Redesigning an antibody Fv against Unc-45 myosin chaperone B

Our target is Unc-45 myosin chaperone B from Clupeocephala, possibly just one domain of it: MTMGEIADPVQLKDEGNKHFQAGEIDKAIECYTKAIKFSKDKKALAVIYRNRSACFLKKVRILYTLQAYIKHILFQH

We start from this antibody Fv, with each chain numbered sequentially: VH: QVQLQESGPGLVAPSQSLSITCTVSGFSLTSYPVNWVRQPPGKGLEWLGMIKPGGSTSYNSALKSRLSISKDNSKSQVFLKMNSLHTDDTARYYCARSNQVSFDYWGQGTTLTVSS VL: DIVLTQSPASLSASVGETVTITCRASGNINYGLAWYQQKQGKSPQLLVYYSFMLQDGVPSRFSGSGSGTQYSLKINSLQPDDFGSYYCQHKSRSSSTFGGGTKLEIK

Predicted complex (target, then binder):
Amino acid sequence: MTMGEIADPVQLKDEGNKHFQAGEIDKAIECYTKAIKFSKDKKALAVIYRNRSACFLKKVRILYTLQAYIKHILFQH
Amino acid sequence: QVQLQESGPGLVAPSQSLSITCTVSGFSLTSYPVNWVRQPPGKGLEWLGMIKPGGSTSYNSALKSRLSISKDNSKSQVFLKMNSLHTDDTARYYCARSNQVSFDYWGQGTTLTVSS
Amino acid sequence: DIVLTQSPASLSASVGETVTITCRASGNINYGLAWYQQKQGKSPQLLVYYSFMLQDGVPSRFSGSGSGTQYSLKINSLQPDDFGSYYCQHKSRSSSTFGGGTKLEIK
């Protein structure tokens, strides 16, 4: 195992949280996904999975909002 | 490392104007909005308004006619001005940084008393 | 113009009890709710954002839940340090509003 393969899941989760707060959703997903990979604690995993699901919820809302706007434009023309 | 600190006059007479300064450190006013919130003694939190990184402002609609928020990015300062003060404006005034989901850092607040 | 109705306005409880505070929004806020704790004489401190995400450093006995218009903050196994006031908040890009607050007192 190299130094690059040893990662702290708590630090990765905290980094994901910071990206989520900044609105950087794809970066947050990446951090949470890495945190899941290296986490061995069941309670910690549940929190990280839940936090990652928030990212997907926000992405779905963004796509839905864009879809509604496109639909509005189509009805205007 | 992120800090916000309010400073103001403390005591002001009715009908006068208030000016409170929020001095920030640990972040740039070009990157984060700053919000103003007040709390009358024994009561809840009331949002007053905000200034965005680009300088645009938004205000509580009930108070908008009396409020003005501005900033000086180079001095790391945000200013709250409130005109036509009443005794009901007596409160602790806070500035707070916001991100996409919350107000993550708050100043300690400064007390304004409006009294003759 | 979202209005947040917080309940109860005050609550007495003993150390070790579990309490729940509720926040009802006048319209769907899609998880866009934060919770703050304010101890007497102190600034508010963020506990929870996006309905259920715990701020770094907040003990896991605090948890948030809810969606749509109905949201809750749960505090398991109350500690002496947990007594104070609690506020819910919704923010948009151009506005913010707070609930009326809940004062949590020692019984």
């Amino acid at each position: 195992m190299t130094m690059g393969e040893i990662a702290d899941p708590v630090q990765l989760k905290d980094e994901g949280n910071k990206h989520f707060q900044a609105g950087e959703i794809d970066k947050a997903i990446e951090c949470y996904t890495k945190a899941i990979k290296f986490s061995k604690d069941k309670k910690a995993l549940a929190v990280i999975y839940r936090n990652r699901s928030a990212c997907f919820l926000k992405k779905v809302r963004i796509l839905y909002t864009l879809q509604a706007y496109i639909k509005h434009i189509l009805f205007q023309h | 490392q992120v800090q916000l600190q309010e400073s103001g006059p403390g005591l002001v007479a009715p009908s006068q104007s208030l000016s409170i300064t929020c001095t920030v450190s640990g972040f740039s006013l070009t990157s984060y909005p700053v919000n103003w919130v007040r709390q009358p003694p024994g009561k809840g939190l009331e949002w007053l308004g905000m200034i965005k990184p680009g300088g645009s402002t938004s205000y509580n609609s009930a108070l908008k006619s009396r409020l003005s928020i501005s900033k000086d990015n180079s001095k790391s300062q945000v200013f709250l001005k409130m005109n036509s003060l009443h005794t009901d404006d007596t409160a602790r005034y806070y500035c707070a940084r916001s991100n996409q989901v919350s107000f993550d850092y708050w100043g300690q607040g400064t007390t304004l008393t409006v009294s003759s | 113009d979202i209005v947040l109705t917080q309940s109860p306005a005050s609550l007495s409880a003993s150390v070790g009890e579990t309490v729940t505070i509720t926040c009802r929004a006048s319209g769907n806020i899609n998880y866009g709710l934060a919770w703050y704790q304010q101890k007497q004489g102190k600034s508010p401190q963020l506990l929870v954002y996006y309905s259920f995400m715990l701020q770094d450093g907040v003990p896991s006995r605090f948890s948030g839940s809810g969606s749509g218009t109905q949201y809750s903050l749960k505090i398991n196994s109350l500690q002496p340090d947990d007594f104070g006031s609690y506020y819910c908040q919704h923010k948009s890009r151009s506005s913010s509003t707070f609930g009326g607050g809940t004062k949590l007192e020692i019984k």

All the structures and binding effects here come from computation rather than measurement.

Round one pairs heavy N99Q with light Y50N. Heavy N99, in CDR-H3, rests against target Q21, and light Y50, in CDR-L2, lies on target F20, A54 and K58. We would expect this variant to bind far more weakly than the starting design, which remains our template, the best design so far. It has no reliable placement on the target. Asparagine probably cannot cover the greasy surface that a tyrosine ring does, though either substitution could be responsible.

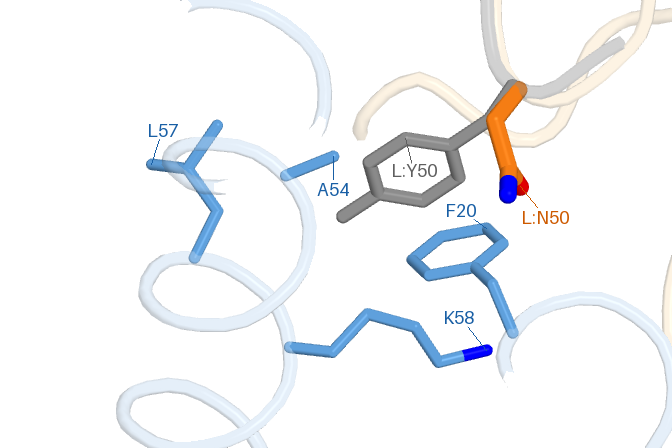
Light Y50N, overlaid on the template's pose near target F20, A54, L57 and K58, with the old side chain gray, the new one orange and the target's residues blue. Throughout, dashed lines are the polar contacts of just the one model drawn; a bond that most other predictions lack is treated as absent in the text.

Round two combines heavy N99L with light M53L. The asparagine touches target Q21, and the methionine, in CDR-L2, sits against target F20 and N51. Predicted affinity drops sharply, so the template stays. Again the complex is too uncertain to read. Leucine removes a polar amide at one site and puts a branch in a flexible chain at the other, and we cannot separate those effects.

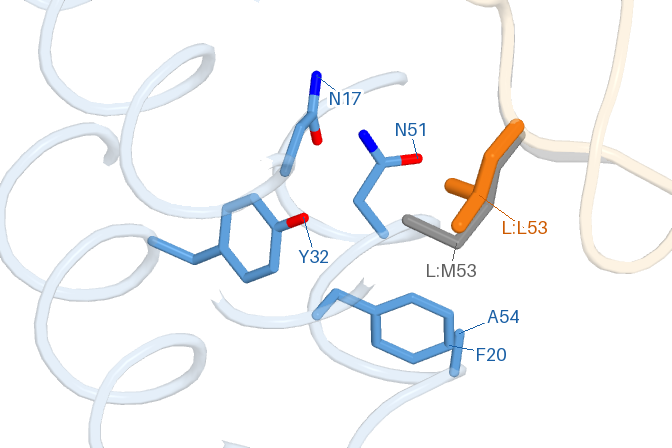
Light M53L, overlaid on the template's pose, with target N17, F20, Y32, N51 and A54.

Round three is heavy Q100S. This CDR-H3 glutamine lies along target Q21, A22 and G23, and its backbone hydrogen-bonds to that of Q21. With serine, the target should be held about equally tightly, and we keep the template. The packing goes, but the link between backbones survives, and serine adds hydrogen bonds to the main chain of target F20 and Q21. That looks like an even trade.

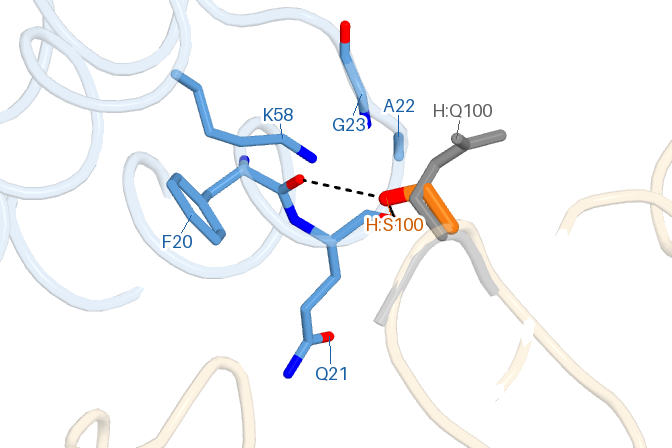
Heavy Q100S beside target F20, Q21, A22, G23 and K58.

Round four takes us to CDR-L1 with light N30E, where the asparagine leans on target R61. Computed affinity increases, and this variant becomes the template. Glutamate keeps the contact and adds a salt bridge to R61. Giving that positive charge a negative partner is the likely source of the gain.

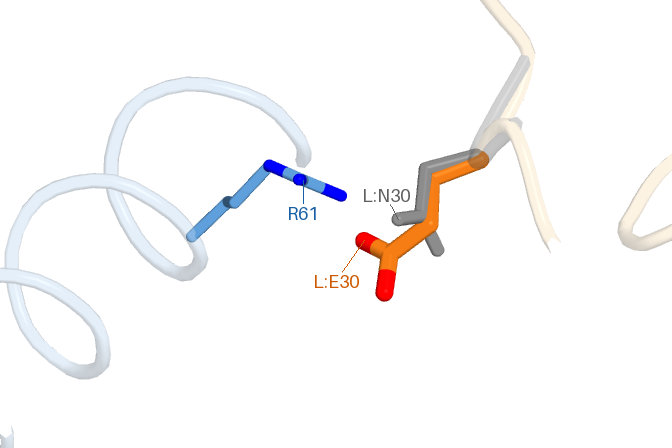
Light N30E beside target R61.

Round five makes two substitutions in CDR-L2, light F52K and D56Y. F52 rests on target R50 and A54. D56 hydrogen-bonds to target N17 and presses against D14, a like charge. Modeling suggests that the binder loses a great deal of affinity, so we drop both. No convincing complex emerges. Removing the acid near D14 might sound helpful, but tyrosine is bulky, and the lysine brings a positive charge toward R50. Either could be the trouble.

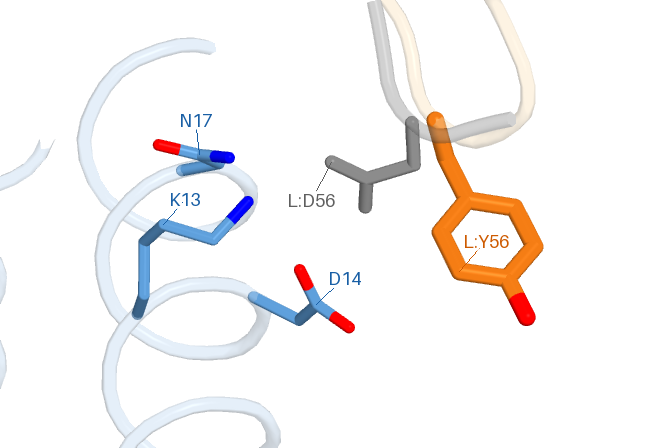
Light D56Y, overlaid on the template's pose, with target K13, D14 and N17.

Round six is light M53F, replacing the methionine that touches target F20 and N51. For predicted binding this is detrimental, and the methionine stays. The ring keeps those contacts and reaches target A54, while light F52 gains a backbone hydrogen bond to target R50. But light D56 loses its hydrogen bond to target N17, and heavy Q100 comes away from target G23. Perhaps the rigid ring shifts the fit, costing more elsewhere than it earns locally.

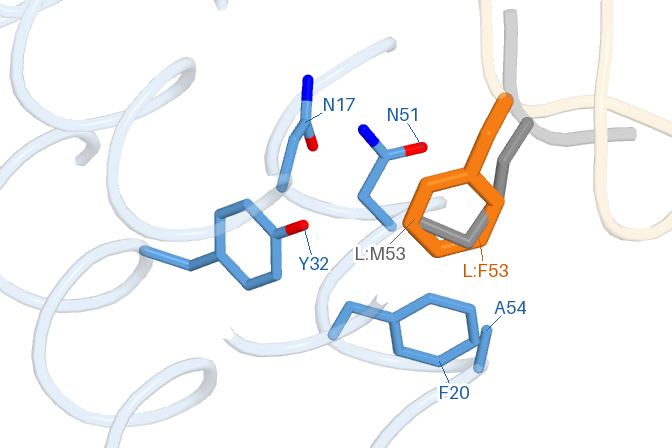
Light M53F among target N17, F20, Y32, N51 and A54.

Round seven joins heavy N99I, at the contact with target Q21, to light Y31H, whose CDR-L1 tyrosine rests on target L57. We would expect much weaker binding than the template's, and neither substitution goes forward. We get no trustworthy contacts to inspect. Histidine may be a poorer, more polar partner for a leucine, or the branched isoleucine may disturb CDR-H3.

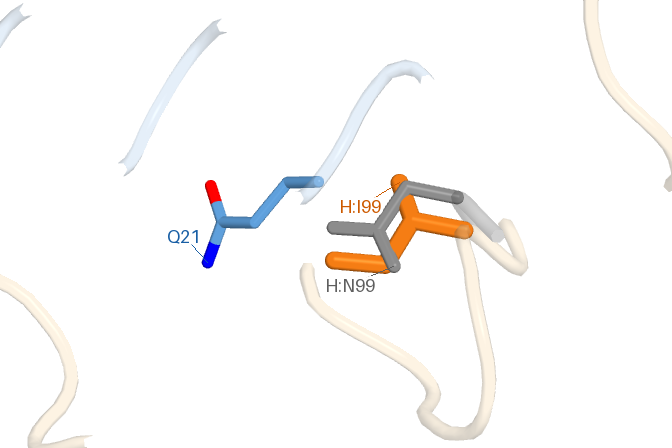
Heavy N99I beside target Q21.

Round eight is light Y50K alone, replacing the ring that covers target F20, A54 and K58. Predicted affinity falls steeply, and we keep the tyrosine. This one substitution is enough to leave the binding position unresolved. Losing the broad ring probably hurts, and a positive charge beside target K58 may add to the cost.

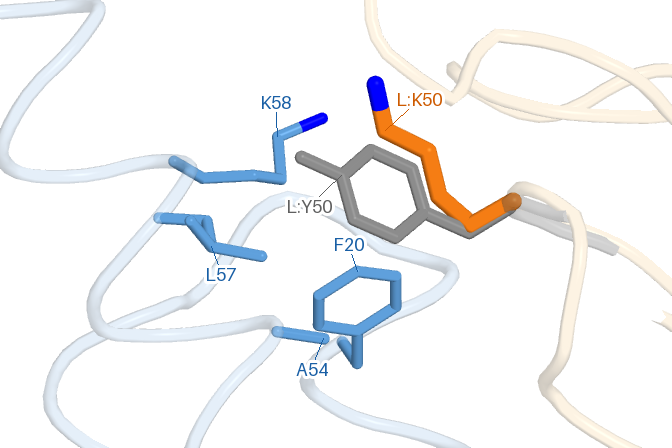
Light Y50K, overlaid on the template's pose, with target F20, A54, L57 and K58.

Round nine pairs light Y50F with light M53V. Both original residues touch target F20, with the tyrosine also on A54 and K58 and the methionine on N51. If we adopt these, the target should be held far less tightly, so the template stands. The predicted arrangement is again unreliable. Phenylalanine keeps the ring, so the missing hydroxyl may matter, or valine may be too short to do methionine's job.

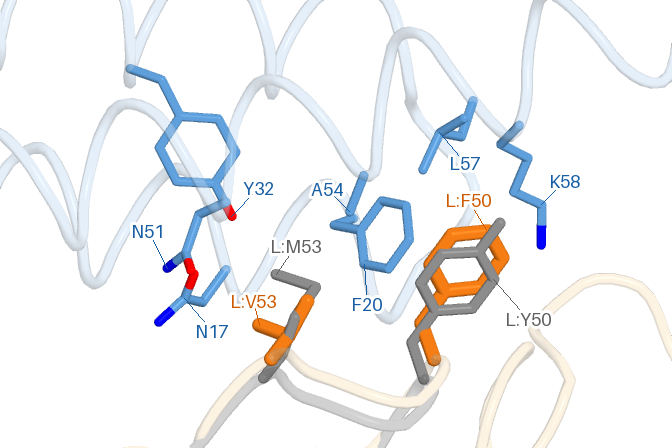
Light Y50F and M53V with target N17, F20, Y32, N51, A54, L57 and K58.

Round ten brings light E30F and G32E, both in CDR-L1. E30 holds the salt bridge to target R61, while G32 has no steady contact with the target. Computed affinity rises, and this pair gives us a new template. F30 now lies against R61, the salt bridge passes to E32, and heavy V101 picks up a contact with target F20. Plausibly the arginine benefits from having both an aromatic face and an acid nearby, though the credit belongs to the pair.

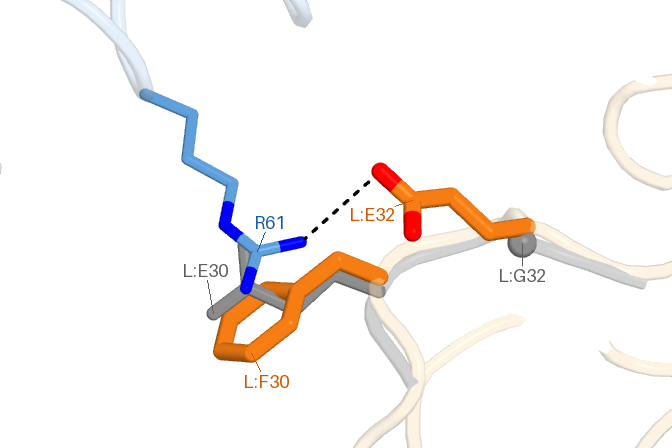
Light E30F and G32E around target R61.

Round eleven is light Y49L with light Y50R. Y49, a framework residue, touches target F20 and Q21 and hydrogen-bonds to Q21. In this template Y50 spans target F20, A54, L57 and K58. Modeling suggests a large loss of affinity, and both tyrosines stay. The variant finds no dependable position. It gives up both rings on F20, and leucine has no hydroxyl to offer Q21, so there are several possible causes.

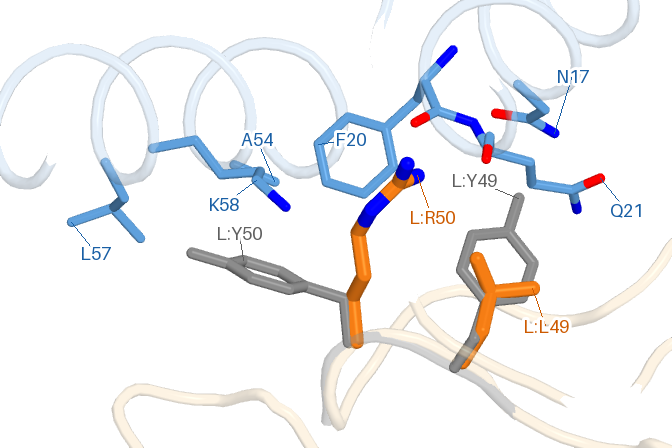
Light Y49L and Y50R, overlaid on the template's pose, with target N17, F20, Q21, A54, L57 and K58.

Round twelve is light F30I, replacing the ring that lies on target R61. For predicted binding this is strongly detrimental, and we keep F30. Isoleucine still touches R61, so the contacts alone do not explain the drop. A flat ring may suit arginine's flat, charged end better, and branching next to the backbone may strain the loop.

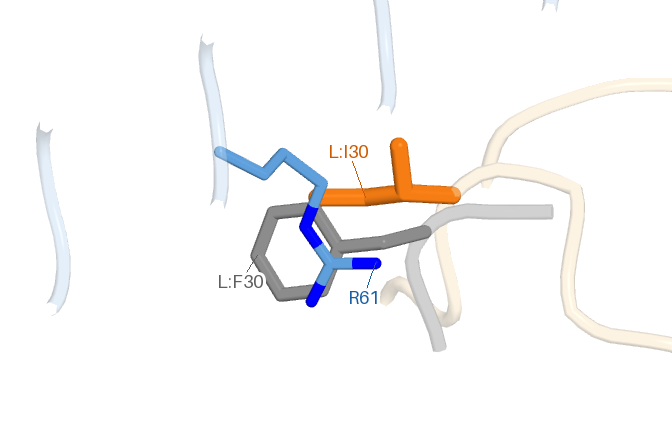
Light F30I beside target R61.

Round thirteen puts leucine at that same contact with target R61, light F30L. We would expect weaker binding than the template's, though by less than with isoleucine, and the template is unchanged. Leucine touches R61, and light E32 even gains a salt bridge to target K58. Taken together, these two rounds suggest that, with E32 in place, position 30 benefits from the ring itself and not merely from being hydrophobic.

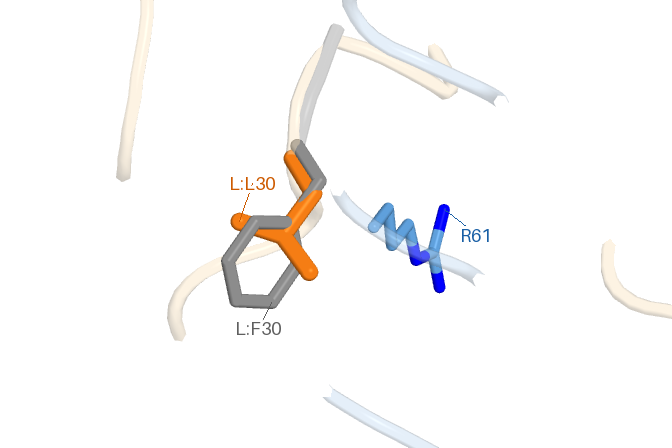
Light F30L beside target R61.

Round fourteen combines heavy N99Y, at target Q21, with light Y50R, on the patch of target F20, A54, L57 and K58. Predicted affinity goes down sharply, and we take neither. There is no credible complex to examine. Arginine could repel K58 and cover the patch poorly, but the larger residue in CDR-H3 may also contribute.

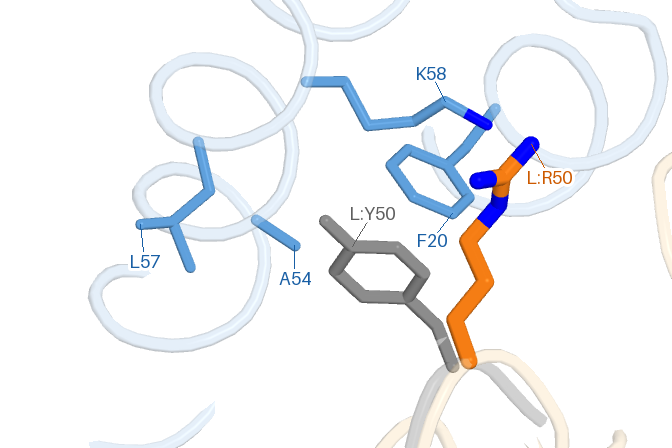
Light Y50R, overlaid on the template's pose, with target F20, A54, L57 and K58.

Round fifteen is light Y50I, on its own, at the tyrosine covering target F20, A54, L57 and K58. With this substitution the target should be held far more loosely, so Y50 stays. The binding position is once more uncertain. Isoleucine is uncharged, so repulsion cannot explain every loss here. More likely the site depends on tyrosine's particular shape and reach.

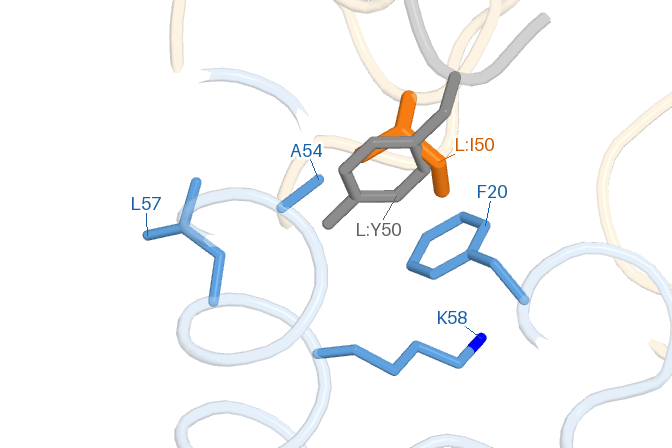
Light Y50I with target F20, A54, L57 and K58.

Our best design is therefore the round ten template, which differs from the start by light N30F and G32E. It is predicted to bind far better than the starting Fv, with moderate confidence in the modeled interface.

Here is its sequence: VH: QVQLQESGPGLVAPSQSLSITCTVSGFSLTSYPVNWVRQPPGKGLEWLGMIKPGGSTSYNSALKSRLSISKDNSKSQVFLKMNSLHTDDTARYYCARSNQVSFDYWGQGTTLTVSS VL: DIVLTQSPASLSASVGETVTITCRASGNIFYELAWYQQKQGKSPQLLVYYSFMLQDGVPSRFSGSGSGTQYSLKINSLQPDDFGSYYCQHKSRSSSTFGGGTKLEIK

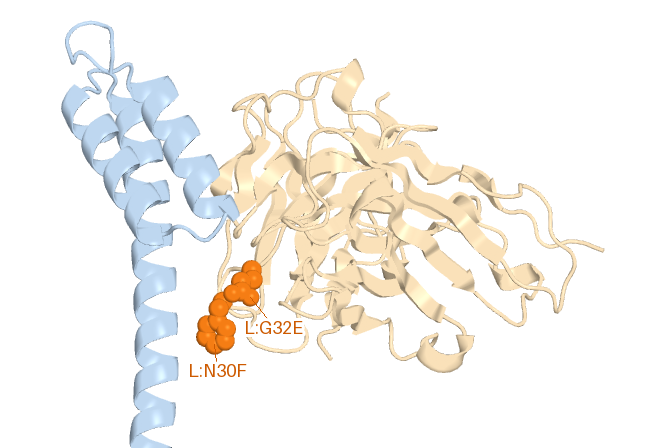
The whole final complex, with the target pale blue, the binder pale orange and the side chains that differ from the start as orange spheres.

So what does this target want? At target R61, the predictions favor an acid, and best of those tried is a glutamate at light 32 together with a phenylalanine at light 30. Isoleucine and leucine are poorer substitutes for that ring.

On the helical surface of target F20, A54, L57 and K58, they favor tyrosine at light 50, where lysine and isoleucine each cost a great deal. Next to it, at light 53, flexible methionine is preferred to phenylalanine. Around target Q21, heavy 100 can be glutamine or serine, both of which preserve the backbone hydrogen bond.

The interface also rests on heavy N99 and V101 and light Y49 and Q55 around target Q21, light Y31 on target L57, light F52 on target R50 and A54, and light D56 at target N17. These were changed only in pairs or not at all, so keeping them is a cautious choice. Overall, the predictions favor leaving the contacts around F20 intact, avoiding positive charge at light 50, and seeking gains at R61.